Tuning a minibinder against the phosphatase KdsC

The target was 3-deoxy-D-manno-octulosonate 8-phosphate phosphatase KdsC from Bacteroidota.

Target sequence: MEHRIKAVLTDIDGVWTDGRIYLNDEGKSFKAFNNLDSVGVSLLRMAEIPVIIITGEDSEVIRRRAEQLKIKFVFTGARNKLLVAETILNDLDIKLEECAFIGDDLADLALLKASGFGAVPSNATEFLKSQVSNVLSRSGGNGAFREFSELVLQQCGILDQIQQLFLDKIASKNY

Starting binder: GRRRRRLDDLRELARIASRFLRHYVRRARERGDPDVINVHFYAEDSDEPAFSAPLPNDEERLRSLLRRLRRVFGELIRRVA

Predicted structure:
């Protein structure tokens, strides 16, 4: 099946999370994720649209979340997200205009503008919102990635079909 | 069936991973951006990354990393086959 959008690229902090930083006295960090986004990843997988994580942070919490969600490609410590995106997409034979990207801050702007479907969550700054065509209703950590996943599937014309496949899988106990 | 699909996925992942390592380092050098990133590639049935590493900024360390990648995926493929 040939989709208009062939890959979903995502930041983590401020997208899968609310952007808060939690540290204890020993410098260990924690993140809070939303289960709404877990289903978003599952829907994209059912559509055979890979999810690729590109984040400037390098933390074990992000790696553990990616493992839980079976995300195949994870890039951490990435300052130049556009360069990472160009490289992995080219190796997958996917054009930048065929990818969707969700990010929430200035480090994401180059990739937001280069992607075929760039979006920011509602918690993004007014400047960033002014630079993109798609501003989401939900905020980071509160279902923004889920909303984005469904918009991508809608852009591909397959949202209803994929949702029905997910419901059928639950009914047959293949959840 | 399932064994064949897993072998195909591992071979494809190994190819993509190998190309990414070479292509990223080349592109970063061409742009004058020596920043090291970390790469993590997960096999479908793994509780941990099939391959995880900081991506080096020099040719000697890149060659060493590529040898490690080939060995790791080679071992995974043999265990599945």
């Amino acid at each position: 099946m040939e989709h208009r959008i062939k890959a979903v690229l995502t930041d983590i902090d401020g997208v899968w999370t609310d952007g808060r930083i939690y540290l204890n006295d020993e410098g260990k960090s924690f993140k809070a994720f939303n289960n709404l986004d877990s289903v978003g990843v599952s829907l994209l997988r059912m559509a055979e649209i890979p999810v690729i994580i590109i984040t400037g942070e390098d933390s074990e919490v992000i790696r553990r979340r990616a493992e839980q969600l079976k995300i195949k490609f994870v890039f951490t410590g990435a300052r130049n997200k556009l360069l990472v995106a160009e490289t992995i997409l080219n190796d997958l034979d996917i054009k930048l205009e065929e990818c969707a990207f969700i990010g929430d801050d200035l480090a994401d702007l180059a990739l937001l503008k280069a992607s075929g479907f760039g979006a920011v969550p509602s918690n993004a700054t007014e400047f960033l919102k002014s630079q993109v065509s798609n501003v989401l209703s939900r905020s980071g950590g509160n279902g923004a990635f889920r909303e984005f996943s469904e918009l991508v599937l809608q852009q591909c014309g397959i949202l209803d079909q994929i949702q029905q496949l997910f419901l059928d899988k639950i009914a047959s106990k293949n959840y | 069936g399932r064994r064949r699909r897993r072998l195909d996925d591992l071979r494809e992942l190994a190819r993509i991973a190998s190309r990414f390592l070479r292509h990223y380092v080349r592109r970063a050098r061409e742009r004058g951006d020596p920043d090291v990133i970390n790469v993590h590639f997960y096999a479908e049935d793994s509780d941990e990354p099939a391959f995880s590493a900081p991506l080096p900024n020099d040719e000697e360390r890149l060659r060493s990393l590529l040898r490690r990648l080939r060995r790791v995926f080679g071992e995974l493929i043999r265990r599945v086959a």

All structures and binding effects here are computed estimates that experiments would still have to confirm.

Candidate 1. In this binder, Y42F was predicted to boost binding. Position 42 sat in a loop just past the binder's first strand. Either ring lay against the target's E67, I71, K72 and V74, and the backbone hydrogen bond to K72 persisted. The hydroxyl was evidently dispensable here, but the unchanged contacts did not explain the gain. This variant became the baseline.

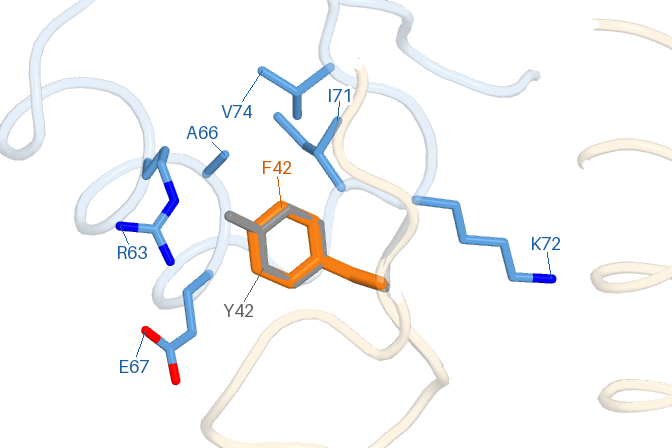
Y42F beside target E67, I71, K72 and V74, with the old side chain in gray, the new one in orange and target residues in blue. Dashes in these pictures mark polar contacts in a single prediction; a bond that most other predictions lack is treated as absent in the text.

Candidate 2. V36I, when placed in the baseline, left predicted binding about where it was. Both side chains only grazed the target's G77 from a binder loop, so the extra methyl group probably had nothing to fill. V36 stayed.

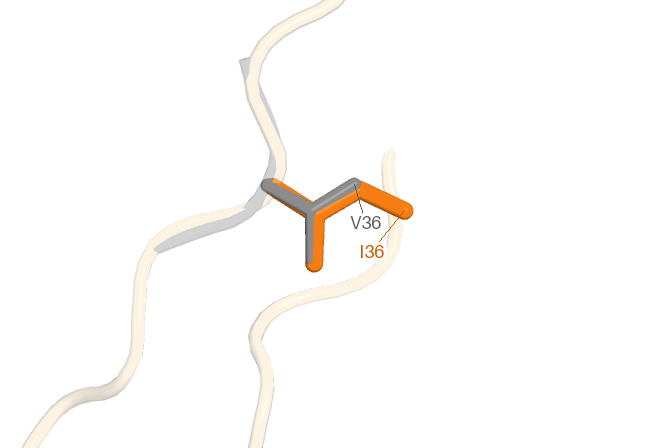
V36I, with no target residue near enough to be drawn.

Candidate 3. The modelled interaction between the target and the R19I+F20L+R27E+D47E variant suffered badly, and no reliable complex emerged. On the binder's first helix, R19 had hydrogen-bonded to the backbone of target D91, F20 had nestled against F75, T87 and I88, and R27 had hydrogen-bonded to T87 and the E86 backbone. The replacements removed donors, shrank a hydrophobic anchor and put an acid near E86, while loop position 47 stayed negative near target E67. Any of these could have contributed, and none was kept.

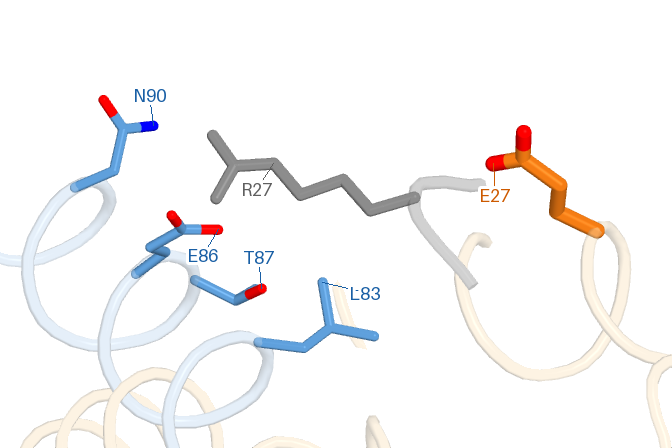
R27E overlaid on the earlier design's pose, near target L83, E86, T87 and N90.

Candidate 4. Introduced into the baseline, R27L+H40Y+F42Y+S46A was a major predicted setback, leaving the binder without a trustworthy placement. Leucine could not supply R27's hydrogen bonds. On the binder's strand, H40 had touched target R63, V74 and T76, while F42 regained its hydroxyl and loop residue S46 had merely brushed target E67. This result alone could not assign blame, and the baseline stood.

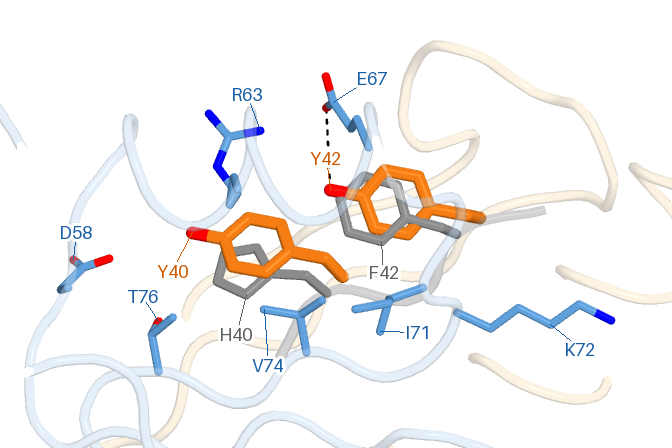
F42Y and H40Y among target R63, E67, K72, V74 and T76.

Candidate 5. H40Y+E48R likely made the design a tighter binder than the baseline. Y40 kept the contacts with target R63 and V74, including the backbone hydrogen bond to V74, but gave up histidine's contact and hydrogen bond with T76. Loop position 48 remained only marginally in touch with target E67, though swapping an acid for a base may have eased repulsion there. Elsewhere, binder D9 gained a salt bridge to target K72, and binder Y24 lost contact with V84 and T87. The credit could not be divided, and both replacements entered the baseline.

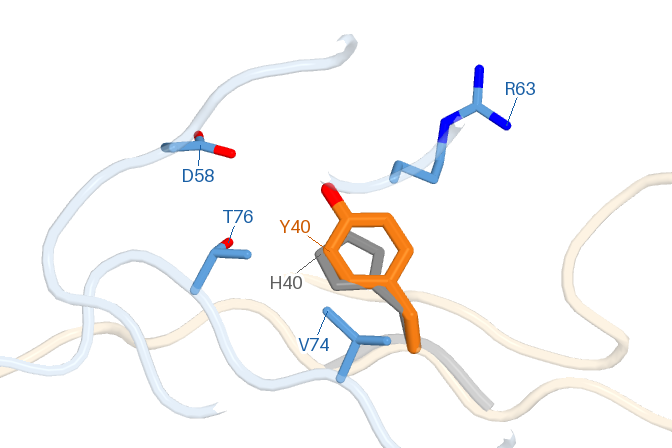
H40Y with target D58, R63, V74 and T76.

Candidate 6. Predicted binding after F20Y+D35E+I37R+F41Y deteriorated sharply, with no dependable docking. Binder F20 had been bedded among target F75, V84, T87 and I88, and strand residue F41 against F73 and F75. Hydroxyls may have been costly in such greasy surroundings. I37R also put a charge where the strand met target A78, and D35E lengthened the loop residue paired with target R79. The set was dropped.

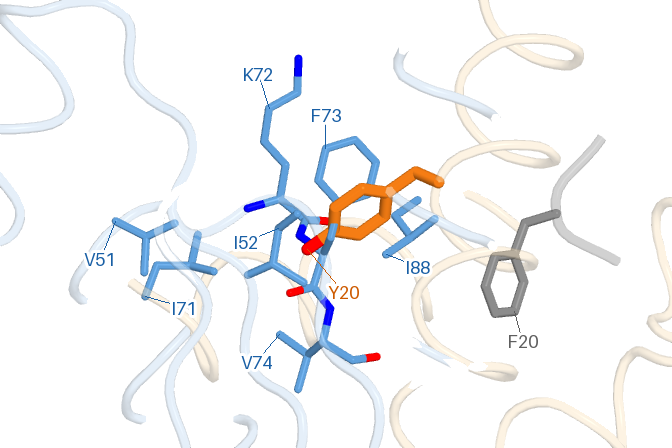
F20Y superimposed on the earlier design's pose, with target residues including F73, V74 and I88.

Candidate 7. In this binder, D35G reduced predicted binding. The aspartate had rested against target R79 and formed a salt bridge with it, whereas glycine made no lasting contact. Binder Y24 and I37 picked up contacts with target V84, but the bridge from binder D9 to target K72 disappeared. Losing the side chain against R79, perhaps along with a floppier loop, was a plausible cause. D35 stayed.

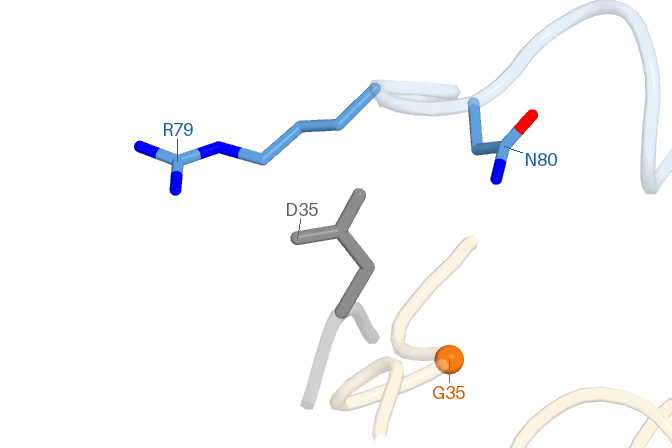
D35G next to target R79 and N80.

Candidate 8. R31N+I37Y, when placed in the baseline, shifted predicted binding very unfavorably, and the complex could not be modelled with confidence. Helix residue R31 had reached target L83 and formed a salt bridge with E86, which the short, neutral asparagine could not reproduce. Tyrosine may also have been too bulky for I37's spot against target A78. Neither was carried forward.

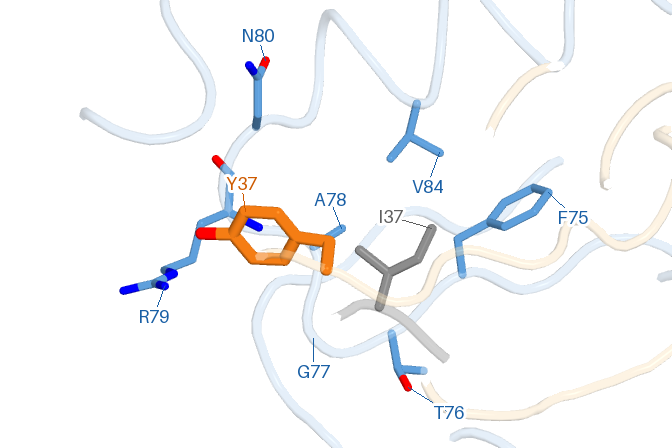
I37Y laid onto the earlier design's pose, near target G77, A78, R79 and V84.

Candidate 9. The computed interaction between the target and the L13V+F20Y+R27Y+N38T variant suffered severely, with no credible bound arrangement. L13V shortened a helix side chain that had touched target F73, and F20 and R27 were again disturbed. On the strand, N38 had hydrogen-bonded to target D58 and T76, a network threonine might not reach. The causes could not be separated, and the baseline was retained.

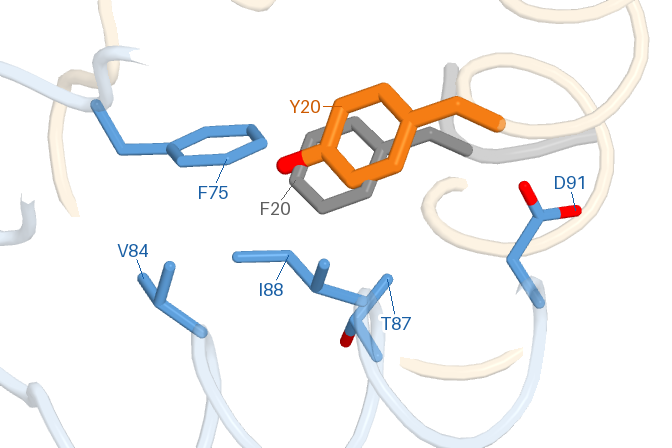
F20Y amid target F75, V84, T87, I88 and D91.

Candidate 10. Introduced into the baseline, H23F+P49W was a large setback for predicted binding. Helix residue H23 had hydrogen-bonded to target D91, while phenylalanine only skimmed D91 and T87. Loop residue P49 had hardly met target R63, whereas tryptophan lay across A66, E67 and V74 and made a backbone hydrogen bond to E67. Binder R27 traded its T87 packing and its bond to the E86 backbone for a salt bridge with E86, and the D9 bridge was lost. The added contacts, including new ones from binder Y24 and F42, apparently could not offset the disturbed helix, though W49 itself might have been harmful. Both were discarded.

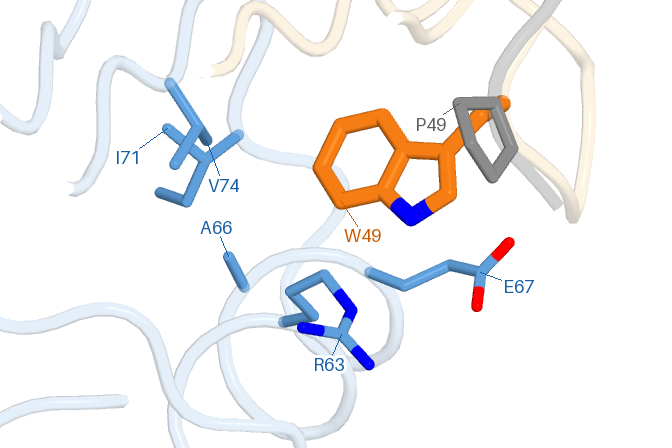
P49W beside target R63, A66, E67, I71 and V74.

Candidate 11. Y24K+N38Q+V39I+S46P likely made the design a far looser binder, with no well-defined position on the target. Y24K replaced a helix ring touching target L83 with a charged chain. N38Q and V39I enlarged strand residues that had met target D58 and T76, and F75, respectively, possibly upsetting a close fit. S46P constrained a loop position with no stable contact. None was adopted.

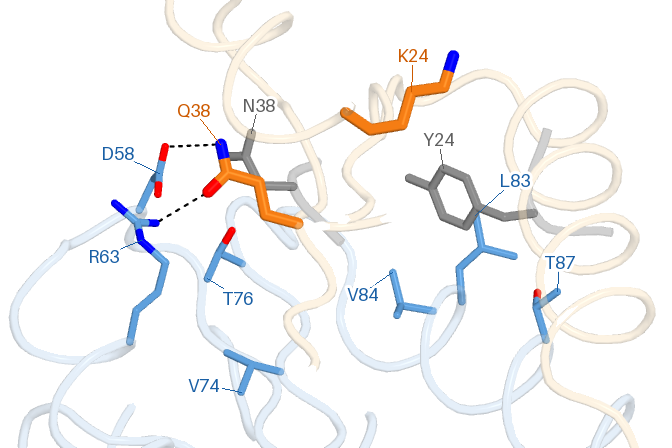
N38Q and Y24K with target D58, T76, L83, V84 and T87.

Candidate 12. Predicted binding after D35Y+F42L remained comparable. Y35 still leaned on target R79, without the salt bridge. L42 kept its contact and backbone hydrogen bond with target K72 but no longer reached E67, I71 or V74. Binder Y24 gained target V84, while the D9 bridge and the hydrogen bond from binder D33 to target N80 vanished. Compared with glycine, this suggested that having a side chain against R79 mattered more than its charge, although the two replacements could have offset each other. The baseline was unchanged.

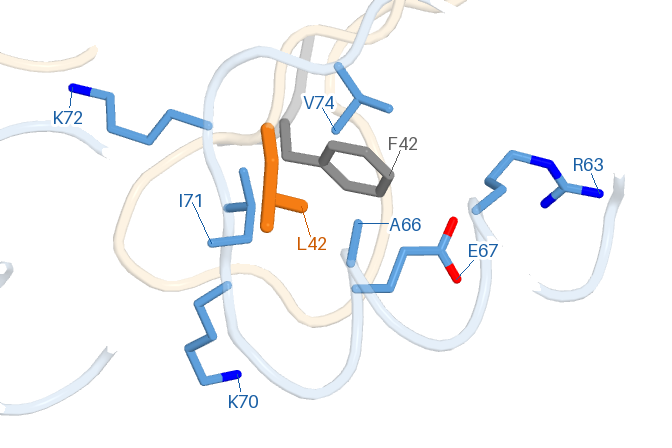
F42L near target E67, K70, I71, K72 and V74.

Candidate 13. In this binder, F20L+A28I+D33E+F42L greatly reduced predicted binding, and no convincing complex formed. F42L had just been tolerated in other company, so suspicion fell on the rest. F20L shrank the helix anchor, A28I added bulk where alanine had scarcely reached target L83, and D33E lengthened a loop residue that had touched L83 and hydrogen-bonded to N80. All were dropped.

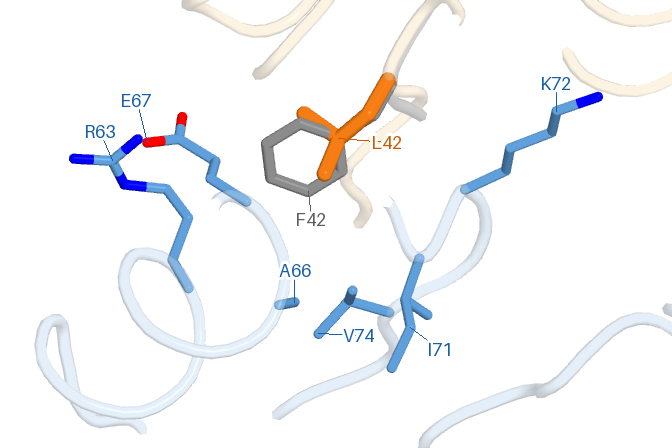
F42L with target R63, E67, I71, K72 and V74.

Candidate 14. F42Y+S46A+D47N+V72E, when placed in the baseline, shifted predicted binding favorably. Y42 now hydrogen-bonded to target E67 and still met K72, but left I71 and V74. The starting tyrosine had lacked that hydrogen bond, so the hydroxyl's value probably depended on its surroundings. D47N removed a negative charge at the fringe of E67, plausibly easing repulsion. Binder positions 46 and 72, the latter on the second helix, made no persistent target contact before or after. No single replacement could be credited, and the set became the baseline. Because it contained Y40, Y42 and A46 together, R27L became the leading suspect in candidate 4.

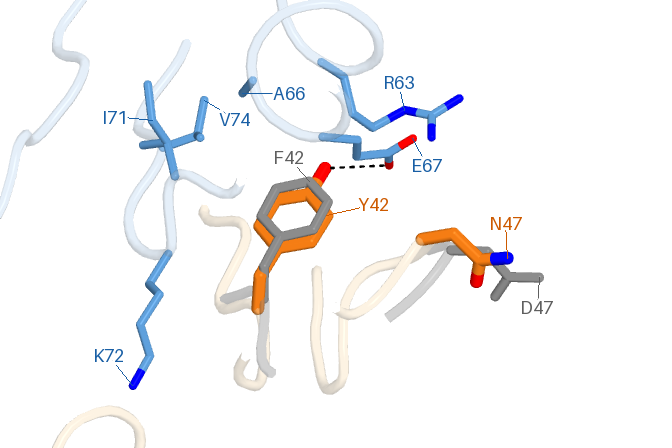
F42Y and D47N near target R63, A66, E67 and K72.

Candidate 15. The modelled interaction between the target and the D9Y+F20Y variant suffered heavily, and its pose was unreliable. D9Y removed the helix's salt bridge to target K72, and F20Y again brought a hydroxyl to the patch around F75, V84 and I88. Candidate 12 had lost that bridge with little net change, which pointed toward F20Y without proving it. Neither was kept.

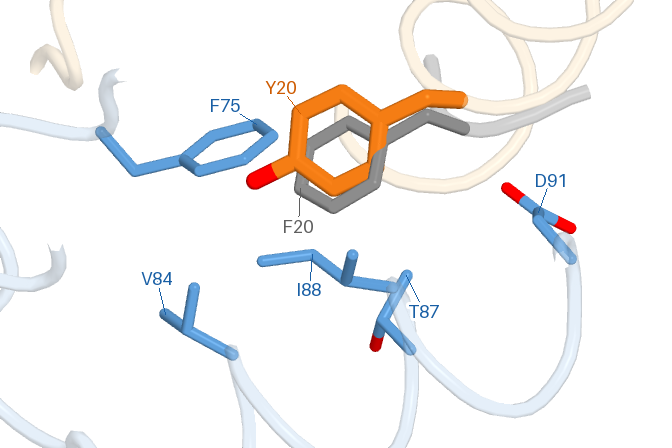
F20Y facing target F75, V84, T87, I88 and D91.

The best design overall was candidate 14, predicted to bind far better than the start, with a confidently modelled interface. It carried H40Y+S46A+D47N+E48R+V72E, position 42 having returned to tyrosine.

Final binder: GRRRRRLDDLRELARIASRFLRHYVRRARERGDPDVINVYFYAEDANRPAFSAPLPNDEERLRSLLRRLRREFGELIRRVA

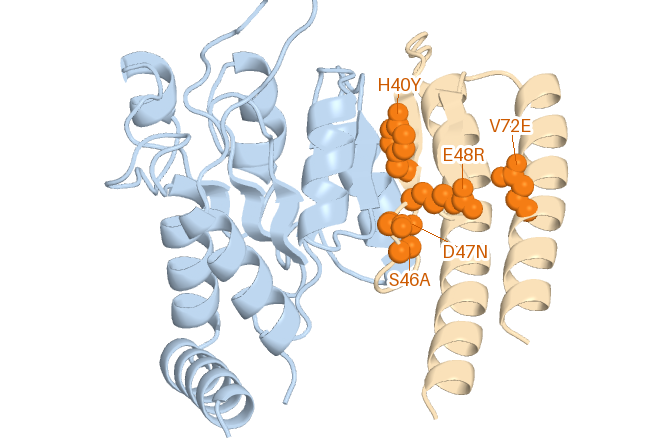
The whole final complex, with the target in pale blue, the binder in pale orange and side chains that differ from the start as orange spheres.

For this target, the predictions favored a binder strand whose backbone paired, through positions 38, 40 and 42, with target T76, V74 and K72, plus a helix covering the adjoining hydrophobic surface. Binder L13, I16, F20, V39 and F41 supplied nonpolar side chains around target F73 and F75. Every variant with leucine or tyrosine at 20 fared much worse, as did every one replacing R27, though always alongside other replacements.

Along the target's helix, the favored designs kept polar donors: binder R19 and H23 for D91, and R27 and R31 for E86 and T87. They also kept N38 for target D58 and T76, an aromatic ring at 40, and a side chain at 35 against target R79. Position 42 accepted phenylalanine, tyrosine or leucine, depending on context, and improvements coincided with removing acids at binder 47 and 48, near target E67. The predictions argued against glycine at 35, against resizing or adding polarity to the hydrophobic anchors, and against trading the helix's hydrogen bonds for extra bulk.